# Mutations in a minibinder against a YhcH/YjgK/YiaL family protein

The target was a YhcH/YjgK/YiaL family protein from Oscillospiraceae.

Target sequence: MVFDNMQNLARYHGLGERFRTALEWMAKADLTGAKSGDRLEIDGDNVFARYFEVDTHPAEGSMPEGHEHYADIQCLLEGEEAVGYALKAGRAPAKPYDPAGDIAFWDVPFSTIRLNPGDFYIVWPEDLHAPRIALGDPSPVRVLVVKVKLD

Starting minibinder: QRRRARRRRERLRAEVRRAFRRFEEAADELGIDVEGVNPDVMLYYAEENPELEPYYRAIMRALRKLRRAR

Folding the sequences together gives this model.
Amino acid sequence: MVFDNMQNLARYHGLGERFRTALEWMAKADLTGAKSGDRLEIDGDNVFARYFEVDTHPAEGSMPEGHEHYADIQCLLEGEEAVGYALKAGRAPAKPYDPAGDIAFWDVPFSTIRLNPGDFYIVWPEDLHAPRIALGDPSPVRVLVVKVKLD
Amino acid sequence: QRRRARRRRERLRAEVRRAFRRFEEAADELGIDVEGVNPDVMLYYAEENPELEPYYRAIMRALRKLRRAR
Repeated sequence: MVFDNMQNLARYHGLGERFRTALEWMAKADLTGAKSGDRLEIDGDNVFARYFEVDTHPAEGSMPEGHEHYADIQCLLEGEEAVGYALKAGRAPAKPYDPAGDIAFWDVPFSTIRLNPGDFYIVWPEDLHAPRIALGDPSPVRVLVVKVKLD
Repeated sequence: QRRRARRRRERLRAEVRRAFRRFEEAADELGIDVEGVNPDVMLYYAEENPELEPYYRAIMRALRKLRRAR
């Protein structure tokens, strides 16, 4: 797992060419006029972004998600958010893997990490994360999710 | 005061349950089974299905009201 701020995106260019493509795009991204749910094409299915405007949810009952074929770069653009984090550690998901979304969910305990606007984290298939956790009451956030294909 | 606050919280809990039920009904119309619903699964389906986003937001609004009624 990586946790850092957008000031330091270039630090992670060495992770690979697709990561460099994603991080260079993030440094220059202009999301003016973007609508919630938009898919932003960067390099076909190898690197793409999703933009969301959504409410945070209480931590109670949260089940972190995990992926098999993509790494996530998750960035808080605006609002108050925490992320729940746990290692997958070979544990089986509580719900079947959905190949359409490259996603499954785990019923495991997790630690929470507060994000400030401009903070981002990177998670690989060995990482589990519960995004958009409320720090208090549910509240709106603007977020950017960049998907980087690992194979 | 305690009785009034308790009744208000009970009404707000009912509002939350109704919001969850409406989300489930809307998901069923799309052929999505969200049984045993948790926030992360609801978030996933709301992000992937624009028709569900208002129902997810209604749940979060109802939860905010309930939490503020302490």

All structures and effects on binding described here were computed predictions, not measurements.

## N38->L/D40->H

N38->L/D40->H was predicted to be severely damaging. In the starting binder, loop residue N38 rested on target M63, while D40, in helix 2, hydrogen-bonded to target S62 and the M63 backbone. The candidate could not be placed on the target with confidence, so neither mutation's role could be traced.

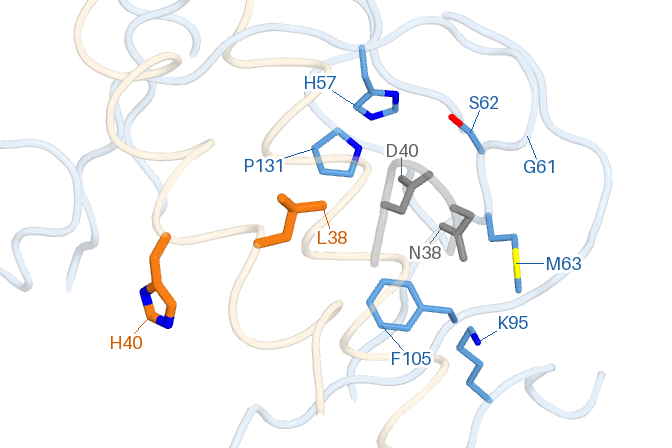
N38->L/D40->H laid onto the earlier pose, with old side chains in gray, new ones in orange and target residues, including S62, M63 and F105, in blue. Throughout, dashed lines are the polar contacts of just the one model drawn; some don't hold up in repeat predictions, and the text doesn't count them.

## D40->E/L63->F

Predicted affinity was essentially unchanged by D40->E/L63->F, and the starting design was kept. The longer acid exchanged its hydrogen bonds to target S62 and M63 for one to H57, but approached the like charge of target E65, which may have offset any gain. In helix 3, phenylalanine lay against target P58 as leucine had.

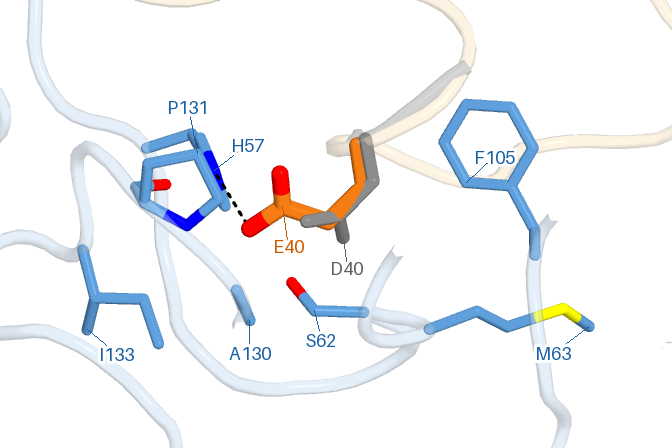
D40->E beside target H57, S62, M63 and F105.

## D40->S/E53->A

D40->S/E53->A was predicted to be advantageous and became the best design so far. Serine gave up target S62 but kept the hydrogen bond to the M63 backbone and the packing on F105, suggesting that a small neutral donor sufficed. Binder E53, in helix 3, had only grazed the target's own E53, and alanine made no lasting contact. Either mutation could have helped by removing an acid near acidic target residues.

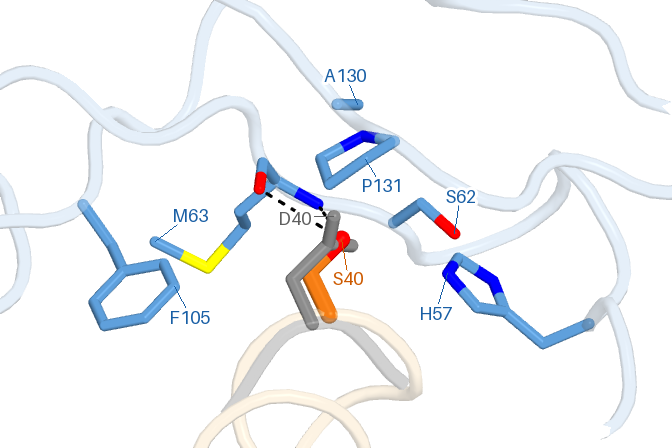
D40->S with target S62, M63 and F105.

## E47->W/M60->Y

With E47->W/M60->Y, predicted affinity decreased sharply. Tryptophan in helix 2 stayed on target F52 but could not replace the glutamate's salt bridge to target R132. In helix 3, M60 had lain across target D55, H57 and P138, whereas tyrosine reached only H57. The pose shifted, and binder Y56 lost its packing on target V54 and D55.

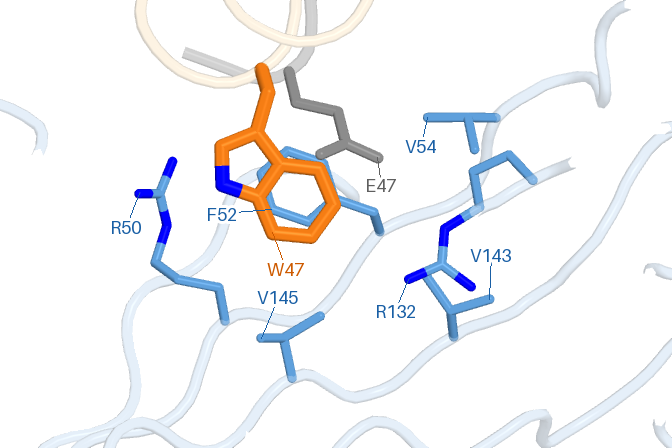
E47->W among target R50, F52 and R132.

## P39->H/S40->T

The pair P39->H/S40->T was predicted to be damaging. Histidine kept the proline's contact with target H57 and added hydrogen bonds to the backbone of target P58 and E60, while threonine reproduced the serine's contacts. The contacts did not explain the decline, although proline may have been useful in shaping the start of helix 2.

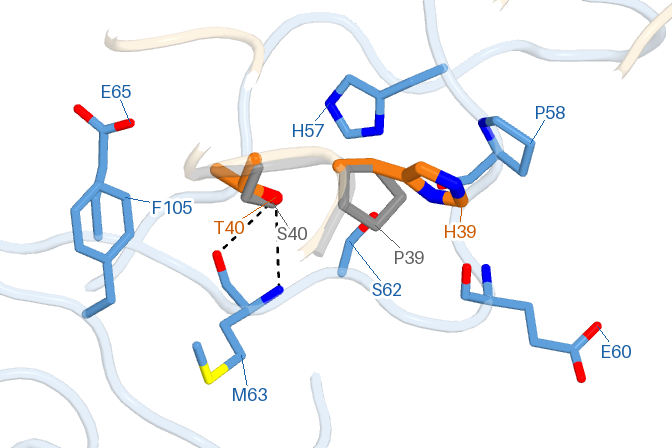
P39->H/S40->T near target H57, P58, E60 and M63.

## P39->Q/R68->M

Predicted affinity decreased for P39->Q/R68->M. Glutamine hydrogen-bonded to target S62 and the backbone of P58 and E60. Near the end of helix 3, however, methionine scarcely reached target D137, with which R68 had formed a salt bridge. The new hydrogen bonds may not have repaid that lost charge pair.

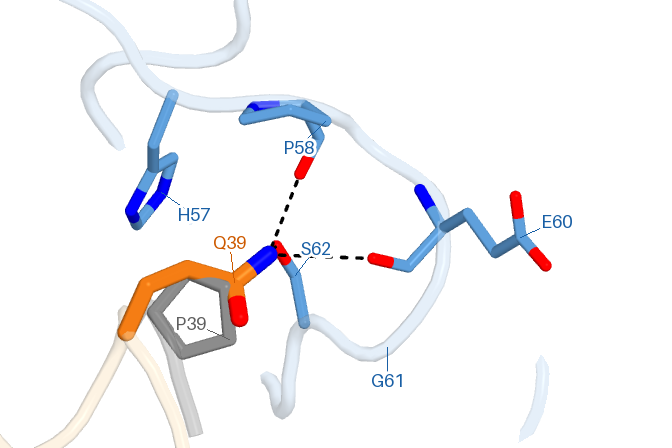
P39->Q beside target H57, P58, E60 and S62.

## L43->I/R68->N

L43->I/R68->N also lowered predicted affinity. Binder L43, in helix 2, had nestled among target V54, H57, P131 and R132, and isoleucine missed P131. Asparagine, short and neutral, gave up the salt bridge to target D137, a loss shared with the previous candidate.

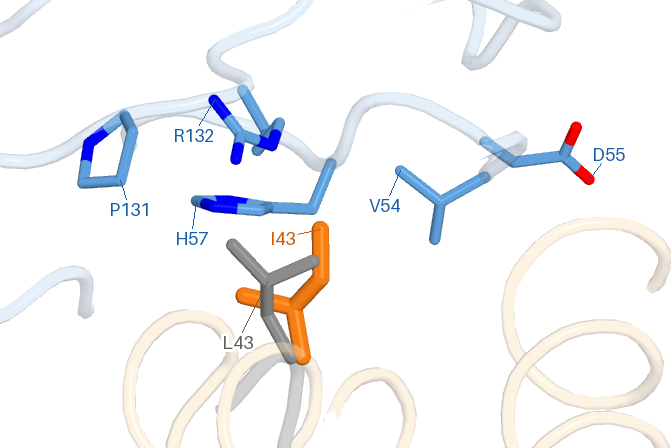
L43->I among target V54, H57, P131 and R132.

## S40->N/R68->A

The models rated S40->N/R68->A as damaging. Asparagine retained the hydrogen bond to the target's M63 backbone but left F105. Alanine made no stable contact, and binder R64 also slipped off target D137, which suggested a looser hold at the end of helix 3.

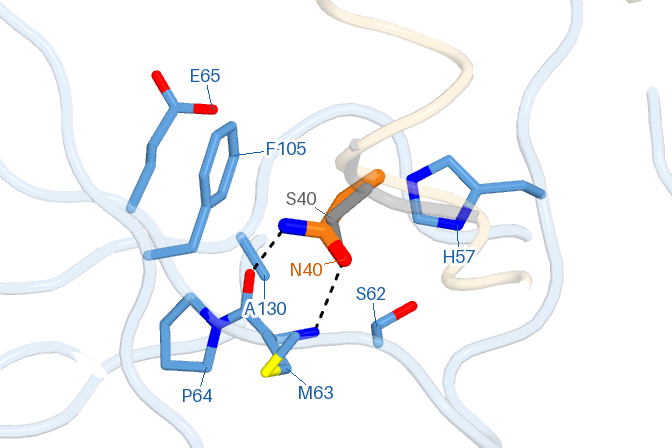
S40->N with target S62, M63 and F105.

## S40->Y/L63->I

A large decrease in predicted affinity followed S40->Y/L63->I. Tyrosine touched more of the target and hydrogen-bonded to its E65, but lost the bond to the M63 backbone. Isoleucine stayed on target P58 and also reached P138. Binder L43 lost target P131, now contacted by the tyrosine, so the rigid ring may have crowded the site.

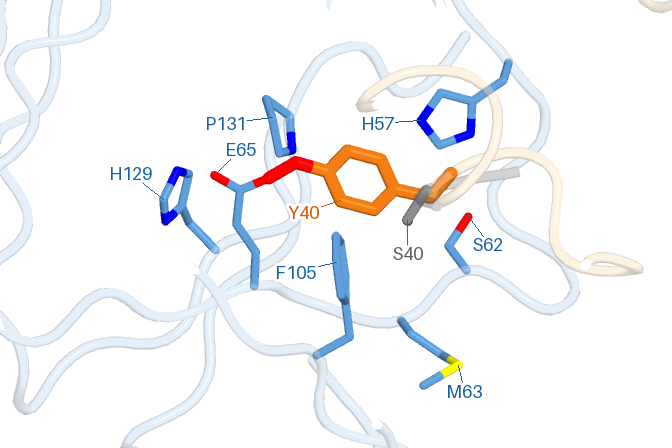
S40->Y among target H57, E65, F105 and P131.

## Y56->G/R67->F

Y56->G/R67->F was predicted to be strongly damaging. Binder Y56 had covered target V54 and D55 and hydrogen-bonded to the D55 backbone, while R67 had formed a salt bridge with target D137. Neither replacement held a contact, so helix 3 lost attachments at separate sites. Glycine may also have weakened the helix itself.

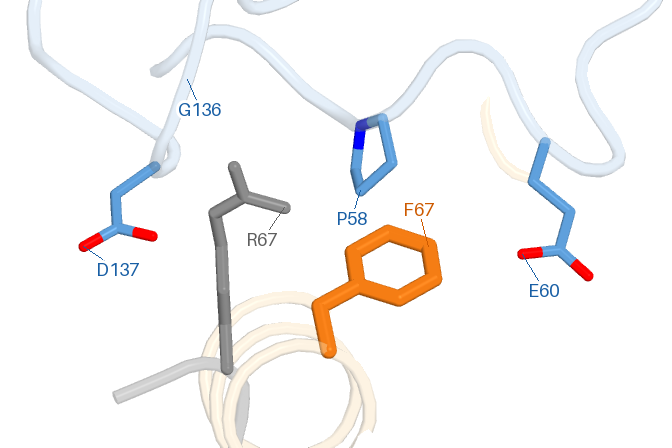
R67->F near target G136 and D137.

## V41->T/M60->Q

Predicted affinity fell steeply with V41->T/M60->Q, and the binder adopted a different pose. There, threonine in helix 2 touched target F105, as valine had, and hydrogen-bonded to target E65. Glutamine kept none of the methionine's contacts, possibly because a polar amide suited the surface between target H57 and P138 poorly.

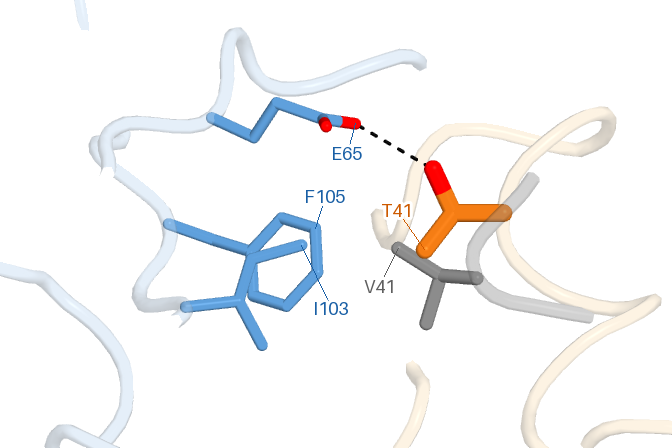
V41->T near target E65, I103 and F105, with the old binder laid onto the new pose.

## E47->D/L63->Q

The candidate E47->D/L63->Q had a lower predicted affinity. Aspartate preserved the charge and the contact with target F52 but lost the salt bridge to R132, presumably for lack of reach. Glutamine still touched target P58, though it offered that ring a less hydrophobic partner.

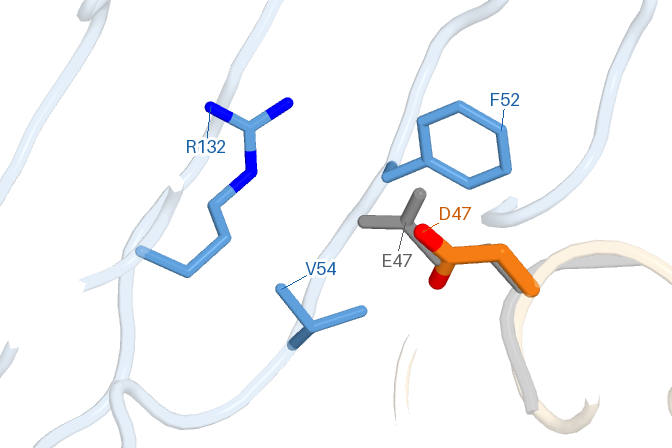
E47->D with target F52, V54 and R132.

## P39->G/R67->A

P39->G/R67->A proved damaging in the prediction. Glycine only brushed target H57, against which proline had packed, and alanine gave up the salt bridge to target D137. Both mutations removed side-chain contacts, and their costs could not be separated.

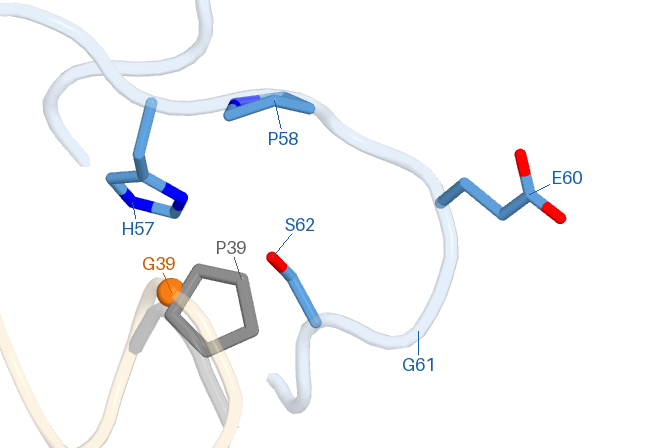
P39->G near target H57, G61 and S62.

## E47->L/M60->H

For E47->L/M60->H, the decrease in predicted affinity was large. Leucine remained on target F52 without a salt bridge to R132, and histidine touched only target D55. The pose shifted, and binder Y56 lost its hydrogen bond to the D55 backbone. Every replacement of M60 had now coincided with a displaced binder, which implicated methionine in seating helix 3.

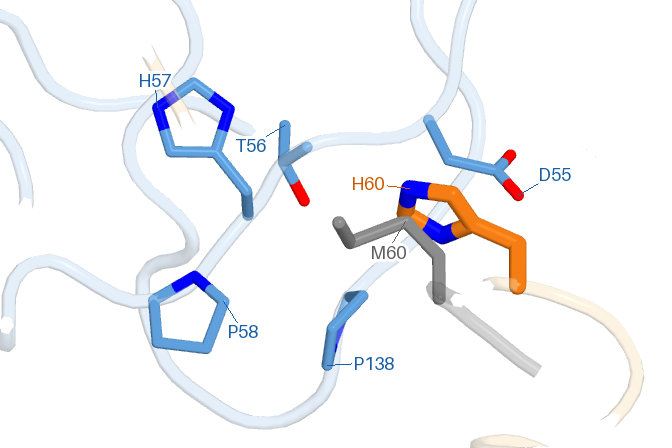
M60->H beside target D55, H57 and P138.

## V41->P/E48->D

V41->P/E48->D was predicted to be highly damaging. Proline kept target F105 and added M63, and aspartate in helix 2 preserved the salt bridge to target R50. These contacts gave no explanation, though a second proline so close to binder P39 could have strained the first helical turn.

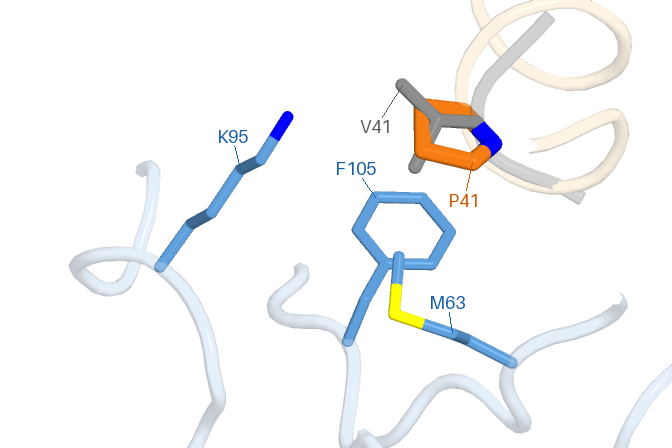
V41->P with target M63, K95 and F105.

## R57->F/R68->E

Introducing R57->F/R68->E decreased predicted affinity. Binder R57, in helix 3, had made only glancing contacts, and phenylalanine settled on target V54 and D55, while binder Y56 lost V54. Glutamate replaced the salt bridge to target D137 with a like-charge pairing, a plausible source of repulsion.

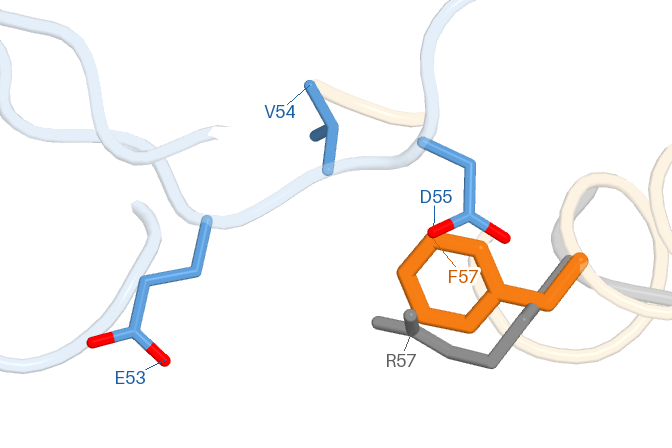
R57->F against target E53, V54 and D55.

## G36->A/R64->T

G36->A/R64->T was predicted to be tolerated, without displacing the best design so far. Binder G36, in the loop before helix 2, had hardly touched target K95, and alanine made no regular contact. In helix 3, threonine kept the arginine's packing on target D137 but not its hydrogen bond to the P138 backbone, which therefore appeared dispensable.

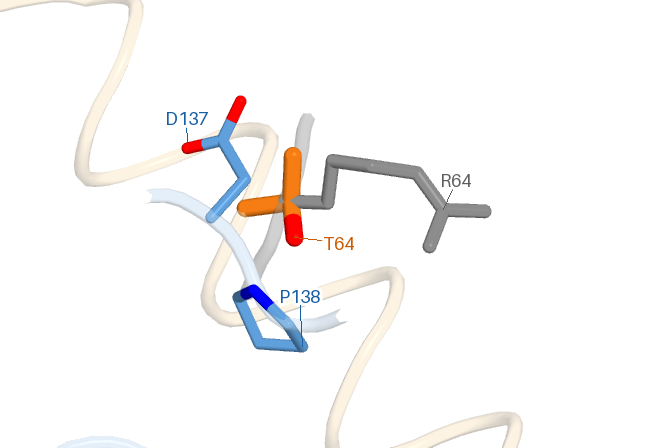
R64->T beside target D137 and P138.

## E24->V/V41->E

Predicted affinity increased with E24->V/V41->E, and both mutations were carried forward. Glutamate retained the valine's packing on target F105 and added a salt bridge to target K95. Binder R61 also gained a salt bridge to target D55. Position 24, in helix 1, had no persistent target contact in either form, making E41 the likelier contributor, although it was never tested alone.

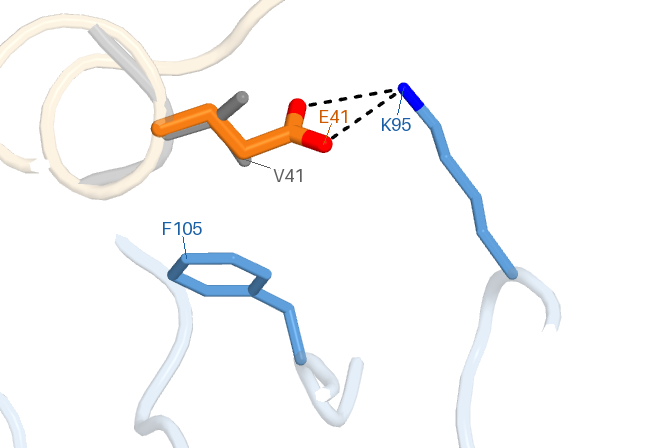
V41->E with target K95 and F105.

## P39->L/L43->V

P39->L/L43->V left predicted affinity about level and was not adopted. Leucine packed on target H57 and P58, and its backbone hydrogen-bonded to that of target G61, showing that proline was not indispensable. Valine lost target P131, as isoleucine had. This hinted that the earlier L43->I/R68->N decline owed more to position 68, unless L39 compensated here.

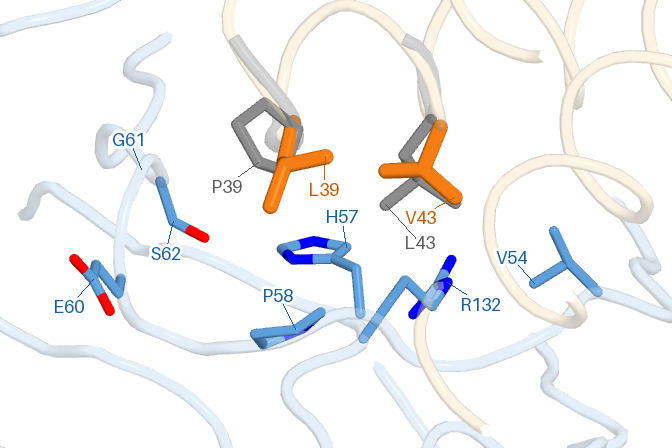
P39->L/L43->V among target V54, H57, P58, G61 and R132.

## What the predictions favored

The best design overall carried E24->V/D40->S/V41->E/E53->A. It had a confidently modelled interface and a higher predicted affinity than the start.

Final sequence: QRRRARRRRERLRAEVRRAFRRFVEAADELGIDVEGVNPSEMLYYAEENPELAPYYRAIMRALRKLRRAR

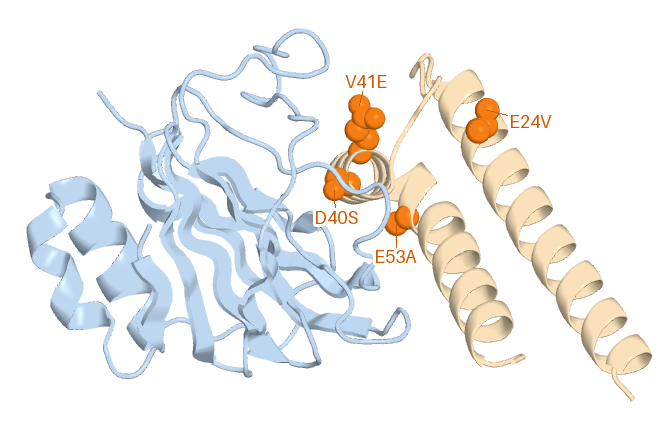
The final complex, with the target in pale blue, the binder in pale orange and side chains that differ from the start as orange spheres.

Because mutations came in pairs, the preferences at single positions remained inferences. Binder helices 2 and 3 carried the interface, and the predictions favored nonpolar packing at its center: leucine or perhaps valine at 43 against target V54 and H57, tyrosine at 56 over V54 and D55, and methionine at 60 between H57 and P138. Proline or leucine suited binder position 39, beside target H57, and leucine or phenylalanine suited 63, on target P58. At binder position 40, serine was favored, bonding to the target's M63 backbone.

Around this center, the models favored complementary charges. Binder glutamates at 41, 47 and 48 paired with target K95, R132 and R50, respectively, and arginines at 67 and 68 paired with target D137. Every candidate that replaced binder E47, R67 or R68 lost predicted affinity.

The predictions argued against aromatic rings at binder position 40, proline at 41, a shorter or neutral side chain at 47, glycine at 56, polar or aromatic replacements at 60, and an acid facing target D137. Extra contacts alone were a poor guide, since several candidates gained them while predicted affinity decreased.